User: What is the target, and where does the binder sit?

Target: MKTNILTLAMSLLLATACQAQSNKEEKLVKQVIMNFSSFGDQQDADGLDKLLDANFRIVMNQLFGSKEVSVMDKTTYLEKIRTKEFGGDKREVKIQNLQIDGKTALARVTLKGTKMTMVSMLQLIKNHAGHWQLVSDLPTIL

Starting nanobody: QVQLQESGGGLVQAGGSLRLSCAASGNGDSIYVMGWYRQAPGKEREFVAAIIGKRYTFYADSVKGRFTISRDNAKNTVYLQMNSLKPEDTAVYYCASLSKGYWGQGTQVTVSS

The two are predicted to dock like this:
């Protein structure tokens, strides 16, 4: 009986620690998503650079009635932000689904702005240094 | 509210050029994403070109290299330069604010052999 009580107590402590770590990771990923939107609105390319993996890309499928899939890499996206060609909206962010599996995460996010409203499927990775970064954006423009 | 007015259509010989204009009334956020579409008699409206912001452009395959979309933010105007026109380019051309879903009334382009 005492052995069973100690086993149950240790299992509960481990479950609580796992839940606390999961909650922490969720908050970190959500903050990266919120900052991604905020830095875009502020046209802060340096802030965005820190949030984006080197291999970050936006994949645009058949936008506006085009029959093509277009890809914009990180360098091109940041340059559009620096020159103020992109960004400068005022967006309300709604994170509708968020799933974290180890060092990967995936989110469905509505970005409702005055210039444009998008639903983005975002992919994030936790890099070797332990930081969450965006690696993919797959938008639908509403 | 945005109002879009196309102009610059007309009759042109094959191989010729036309420049369509789309004057927008309204705030700049309503024209952030602008596009040109066309509809030939008996056909579905089809995509021609789009522009995000100042210079990020998209084109239908059928017009790449011949058509150029551009904008003049000071005049709140979007352009479609159409070169090397072909009879199959004959259509009503519509300007659209894709940010907000507004459409112009259209301008006729007719390309003769």
């Amino acid at each position: 009986m005492k052995t069973n009580i100690l086993t149950l107590a240790m299992s509960l402590l481990l479950a609580t620690a796992c839940q606390a770590q999961s909650n922490k990771e969720e908050k970190l990923v959500k903050q990266v998503i919120m900052n991604f939107s905020s830095f875009g609105d502020q046209q802060d390319a340096d802030g965005l650079d820190k949030l984006l993996d080197a291999n970050f890309r936006i994949v645009m499928n058949q936008l506006f009635g085009s029959k093509e899939v277009s890809v914009m890499d990180k360098t091109t996206y940041l340059e559009k932000i620096r020159t103020k060609e992109f960004g400068g909206d005022k967006r309300e962010v709604k994170i509708q689904n968020l799933q974290i599996d180890g060092k990967t995460a995936l989110a469905r996010v509505t970005l409702k702005g005055t210039k444009m409203t998008m639903v983005s499927m975002l992919q994030l990775i936790k890099n070797h240094a332990g930081h969450w970064q965006l690696v993919s954006d797959l938008p639908t423009i509403l | 509210q945005v109002q879009l007015q196309e102009s610059g259509g007309g009759l042109v010989q094959a191989g010729g050029s036309l420049r369509l204009s789309c004057a927008a009334s309204g705030n700049g956020d309503s024209i952030y994403v602008m596009g040109w579409y066309r509809q030939a008699p008996g056909k579905e409206r089809e995509f021609v070109a789009a522009i995000i912001g100042k210079r990020y452009t998209f084109y239908a395959d059928s017009v790449k290299g011949r058509f150029t979309i551009s904008r003049d933010n000071a005049k709140n105007t979007v352009y479609l330069q159409m070169n090397s026109l072909k009879p199959e380019d004959t259509a009503v051309y519509y300007c659209a604010s894709l940010s907000k879903g507004y459409w112009g009334q259209g301008t006729q382009v007719t390309v003769s052999s």

Reply: It is a nuclear transport factor 2 family protein from Cytophagales. The site is mostly loops, including target L63 to S66, E85 to G87 and T114 to M116. Numbering is sequential along each chain, not by an antibody scheme. All structures and outcomes here are computed predictions, with no binding measurements behind them.

User: The first trial is K54G+R55Q+Y56K, in the binder's CDR2. K54 grazes target E85, R55 forms a salt bridge with it, and Y56 lies against target M72 and F86. What happens?

Reply: A large predicted loss, with no reliable pose. Removing the salt bridge and the aromatic ring could both matter, but their effects cannot be separated.

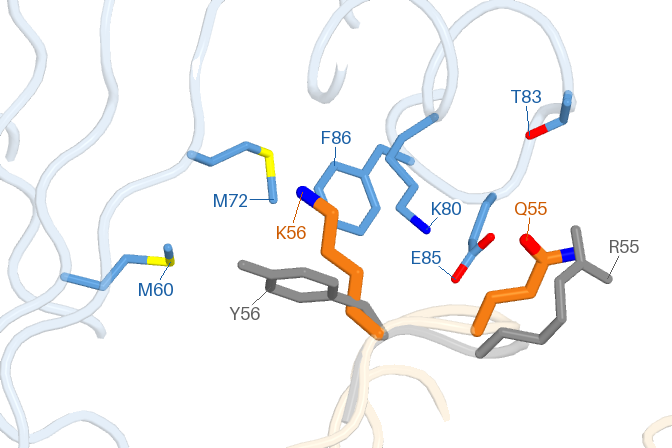
Binder Y56K and R55Q near target M72, E85 and F86, with old side chains gray, new ones orange and target residues blue. Only one of the repeated predictions is pictured each time, with dashes for its possible hydrogen bonds; only those that persist from model to model count as bonds in the text.

User: What about D29S in CDR1? D29 hydrogen-bonds to target T114 and touches K115.

Reply: The model predicts a loss and cannot place the binder confidently. Serine is shorter and uncharged, so it may suit this lysine-bearing loop less well.

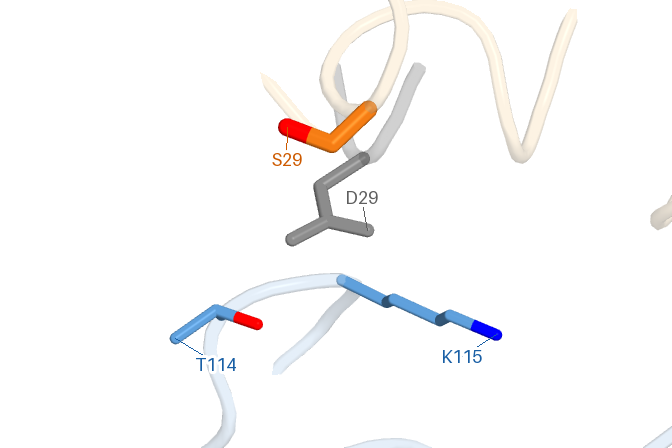
Binder D29S beside target T114 and K115.

User: D29Q+Y32I+S99Q changes that aspartate too. Y32 rests on target K115 and M116 and hydrogen-bonds to the E85 backbone, while S99 in CDR3 bonds to the K115 backbone.

Reply: The predicted loss is large, and the pose uncertain. Three hydrogen-bonding residues change together, so no single one can be blamed.

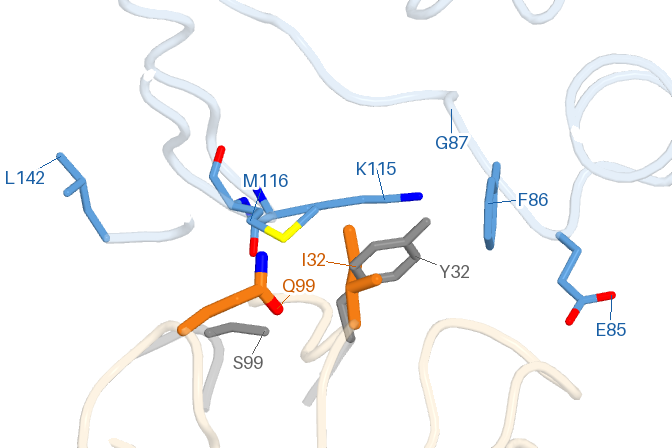
Binder Y32I and S99Q near target E85, K115 and M116.

User: And I31L+I52M+Y56F? I31 has no stable contact, I52 touches target F64, and Y56 meets M72 and F86.

Reply: This brings a predicted gain and becomes the parent. M52 reaches target F86 and M116, while F56 keeps the tyrosine's contacts and adds M60 and K80. L31 stays off the interface. Flexible methionine and a ring without a hydroxyl plausibly suit this greasy patch, though the credit is shared.

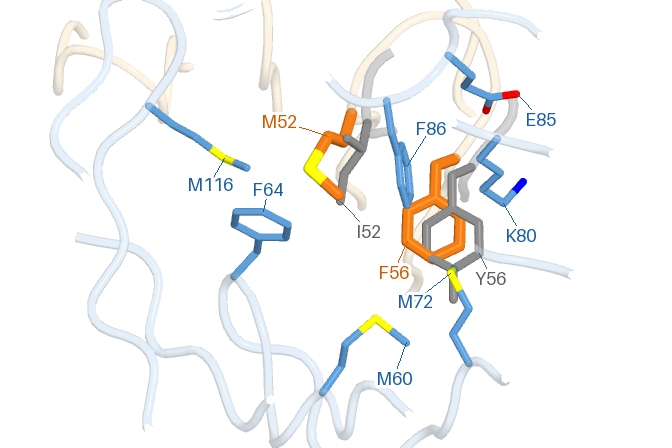
Binder Y56F and I52M among target M60, M72, K80, F86 and M116.

User: How does V33R+G53S+F58Y fare? V33 contacts target F64, G53 brushes E85, and F58 lies on L63 and F64.

Reply: It gives a large predicted loss and no dependable pose. A long, charged arginine beside target F64 is one suspect, but it is not tested alone.

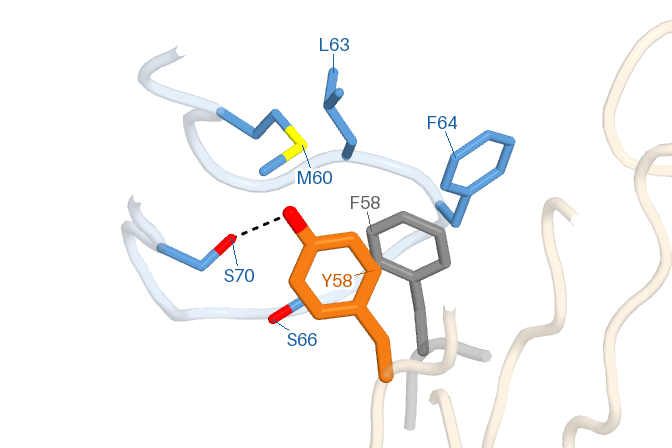
Binder F58Y near target L63, F64 and S66.

User: Suppose only F58L, replacing that ring on target L63 and F64?

Reply: The prediction is essentially unchanged, so the parent stays. L58 touches only L63, and M52 picks up target F64, while D29 loses its hold on T114 and K115. An aromatic ring seems dispensable at 58.

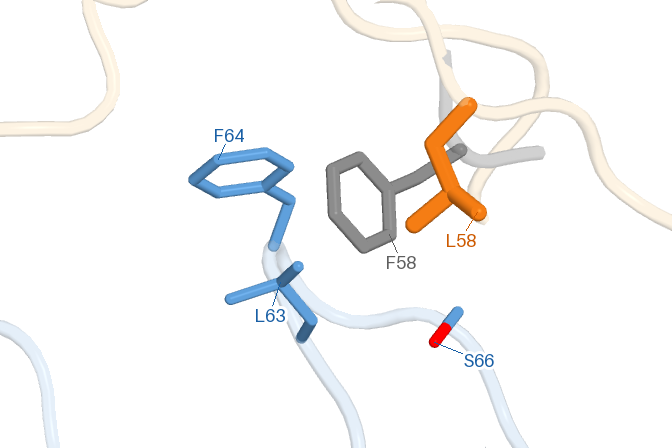
Binder F58L beside target L63 and F64.

User: G28P alters a CDR1 glycine with no lasting target contact. Does it matter?

Reply: There is no real predicted change, and it is not kept. Proline makes no steady contact either, and the loop apparently tolerates its stiffness.

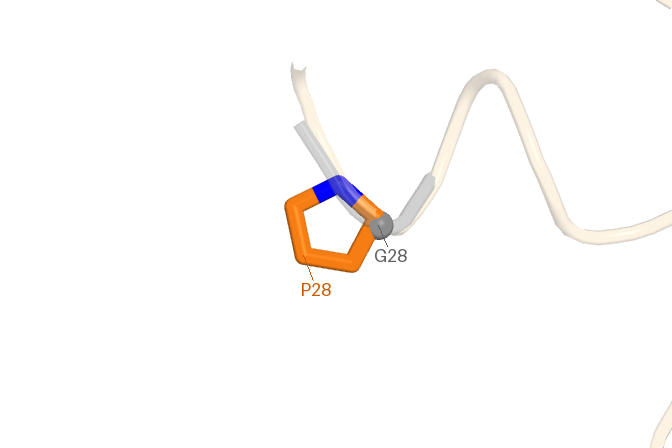
Binder G28P, with no target residue close enough to show.

User: What about A50I, where the CDR2 alanine sits against target F64?

Reply: A large loss is predicted, without a trustworthy pose. Isoleucine is hydrophobic too, so size is the likely problem: it may fill the space F64 needs.

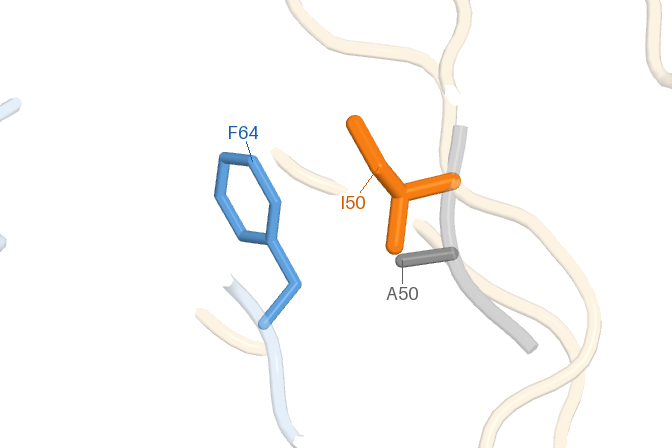
Binder A50I next to target F64.

User: Then F56I? The ring touches target M60, M72, K80 and F86, and its backbone bonds to E85.

Reply: That is a predicted loss. I56 touches only E85 and F86, the backbone bond goes, and D29 loses its contacts. The shorter, branched side chain probably cannot span the patch.

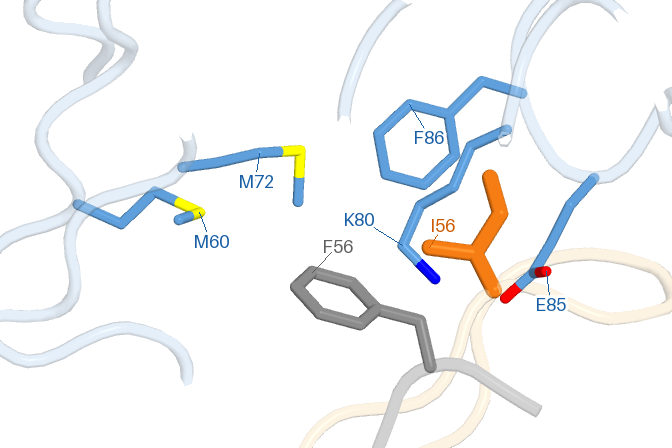
Binder F56I near target M60, M72, K80 and F86.

User: Consider G53A+F58V+L98V. G53 skims target E85, F58 covers L63 and F64, and L98 in CDR3 also meets F64.

Reply: A predicted gain makes this the parent. V58 and V98 both touch F64, as M52 now does, and R55 lies closer against E85, which A53 hardly reaches. D29 loses its hydrogen bond and K115 contact, and F56 loses M60. Smaller side chains may let F64 settle better, but no mutation is isolated.

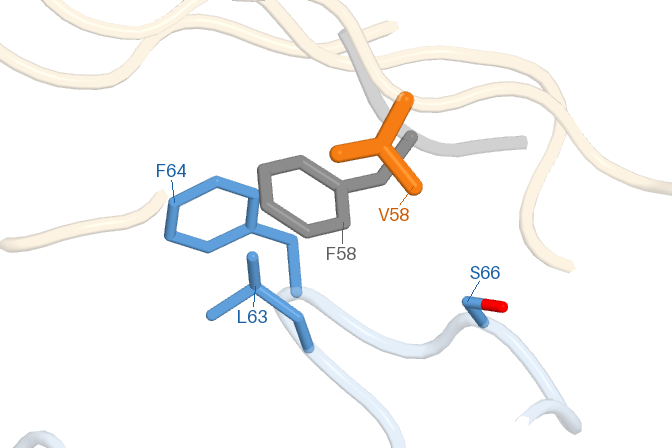
Binder F58V beside target L63, F64 and S66.

User: V33L adds one carbon to a residue contacting target F64. What follows?

Reply: The result is a large predicted loss. L33 still touches F64 and also reaches target I141, so the contacts alone do not explain it. Crowding around F64 is a possibility.

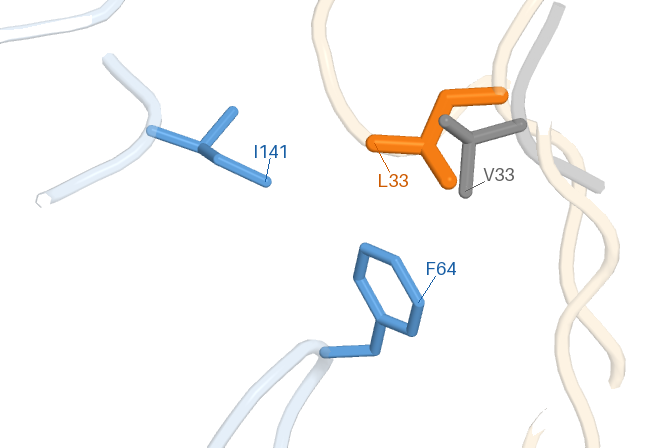
Binder V33L with target F64 and I141.

User: What of M52Y+A53Y+F56Y? M52 touches target F64, F86 and M116, A53 grazes E85, and F56 spans L63, M72, K80, E85 and F86.

Reply: The model gives a large loss and no convincing pose. Tyrosine at 56 fits in the starting design, so the added bulk at 52 and 53 is the likelier cause.

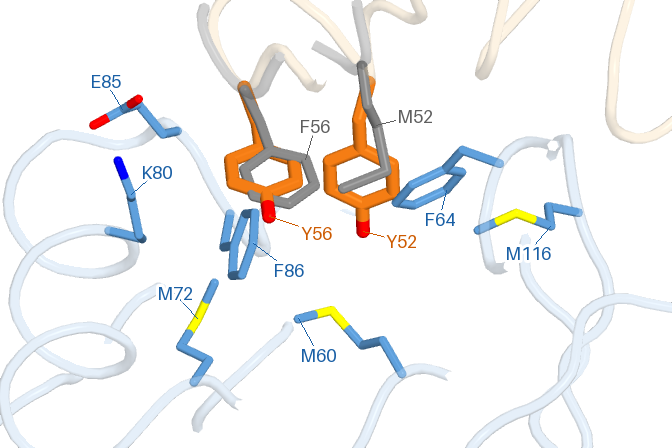
Binder F56Y and M52Y among target F64, M72, F86 and M116.

User: And Y32F+V33Q+R55I? Y32 leans on target K115 and M116, V33 on F64, and R55 pairs with E85.

Reply: Predicted binding suffers a large loss, and placement is uncertain. Isoleucine cannot form the salt bridge, and glutamine puts a larger, polar group beside F64. Either could contribute.

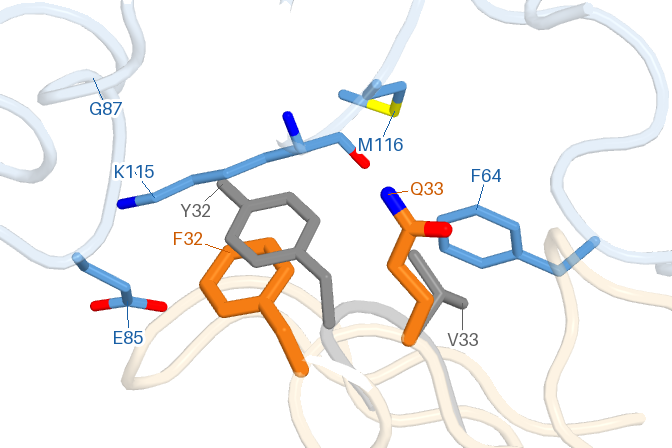
Binder V33Q and Y32F near target F64, K115 and M116.

User: How about K100H in CDR3? In this parent, K100 has no consistent target contact.

Reply: It yields a predicted gain and is carried forward. H100 rests against target K115, and D29 regains contact with that residue. A compact, mostly neutral ring probably suits a target lysine better than another positive charge does.

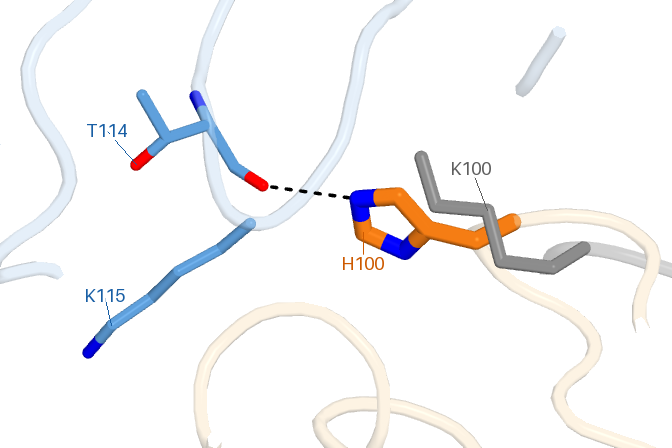
Binder K100H beside target T114 and K115.

User: Next is V98E+S99N+H100Y. V98 now only brushes target F64, S99 grazes K115 and L142, and H100 lies on K115.

Reply: A large predicted loss follows, with no credible pose. Glutamate near hydrophobic F64 may be costly, though the larger residues at 99 and 100 could matter too.

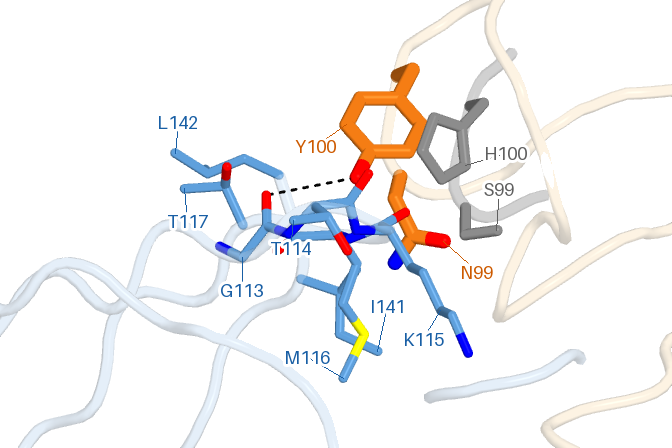
Binder H100Y and S99N near target K115, M116 and L142.

User: What does M52I+A53S+H100K do? M52 contacts target F64, F86 and M116, A53 skims E85, and H100 touches K115.

Reply: It causes a large predicted loss. I52 keeps only F64, S53 touches E85, and K100 trades its K115 contact for a hydrogen bond to the T114 backbone. R55 adds a backbone bond to E85. The new bonds apparently fail to offset the lost packing, although the mutations' shares are unknown.

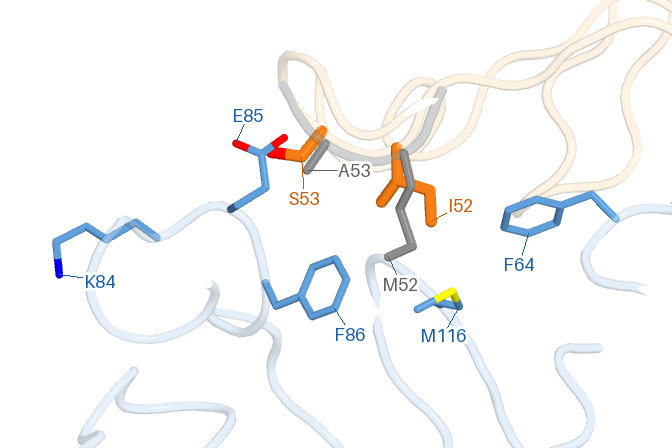
Binder M52I and A53S near target F64, E85, F86 and M116.

User: Which design comes out best?

Reply: The one carrying I31L+I52M+G53A+Y56F+F58V+L98V+K100H, a large predicted gain over the start, with a confidently modelled interface.

Final sequence: QVQLQESGGGLVQAGGSLRLSCAASGNGDSLYVMGWYRQAPGKEREFVAAIMAKRFTVYADSVKGRFTISRDNAKNTVYLQMNSLKPEDTAVYYCASVSHGYWGQGTQVTVSS

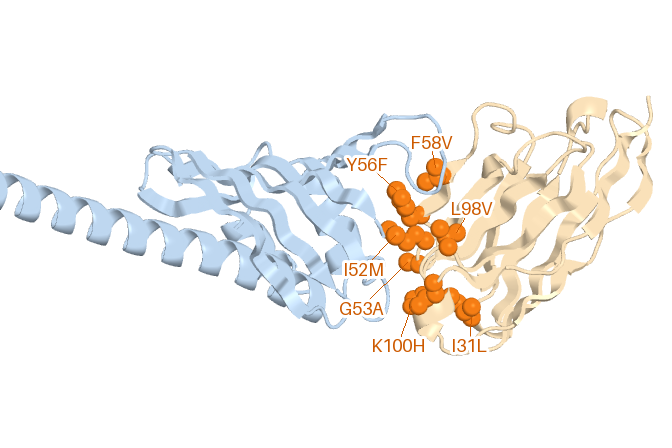
The final complex, target pale blue and binder pale orange, with side chains that differ from the start as orange spheres.

User: So what does this target want from a binder?

Reply: The predictions favor a close hydrophobic fit around target F64: small side chains at binder 33 and 50, with F47, M52 and V58 alongside and Y37 bonding to the target backbone. Toward target M72 and F86, they favor an aromatic ring at 56, with methionine at 52 reaching F86 and M116.

Around that core, the preferred design pairs binder R55 with target E85 and binder K64 with target E68, though neither salt bridge is tested alone. Binder D29, Y32 and H100 hold the target's T114 to M116 loop.

The predictions argue against enlarging 33 or 50, replacing the ring at 56 with isoleucine, serine at 29 and lysine at 100. Less certainly, they disfavor charged or polar groups beside target F64 and bulky rings at 52 and 53.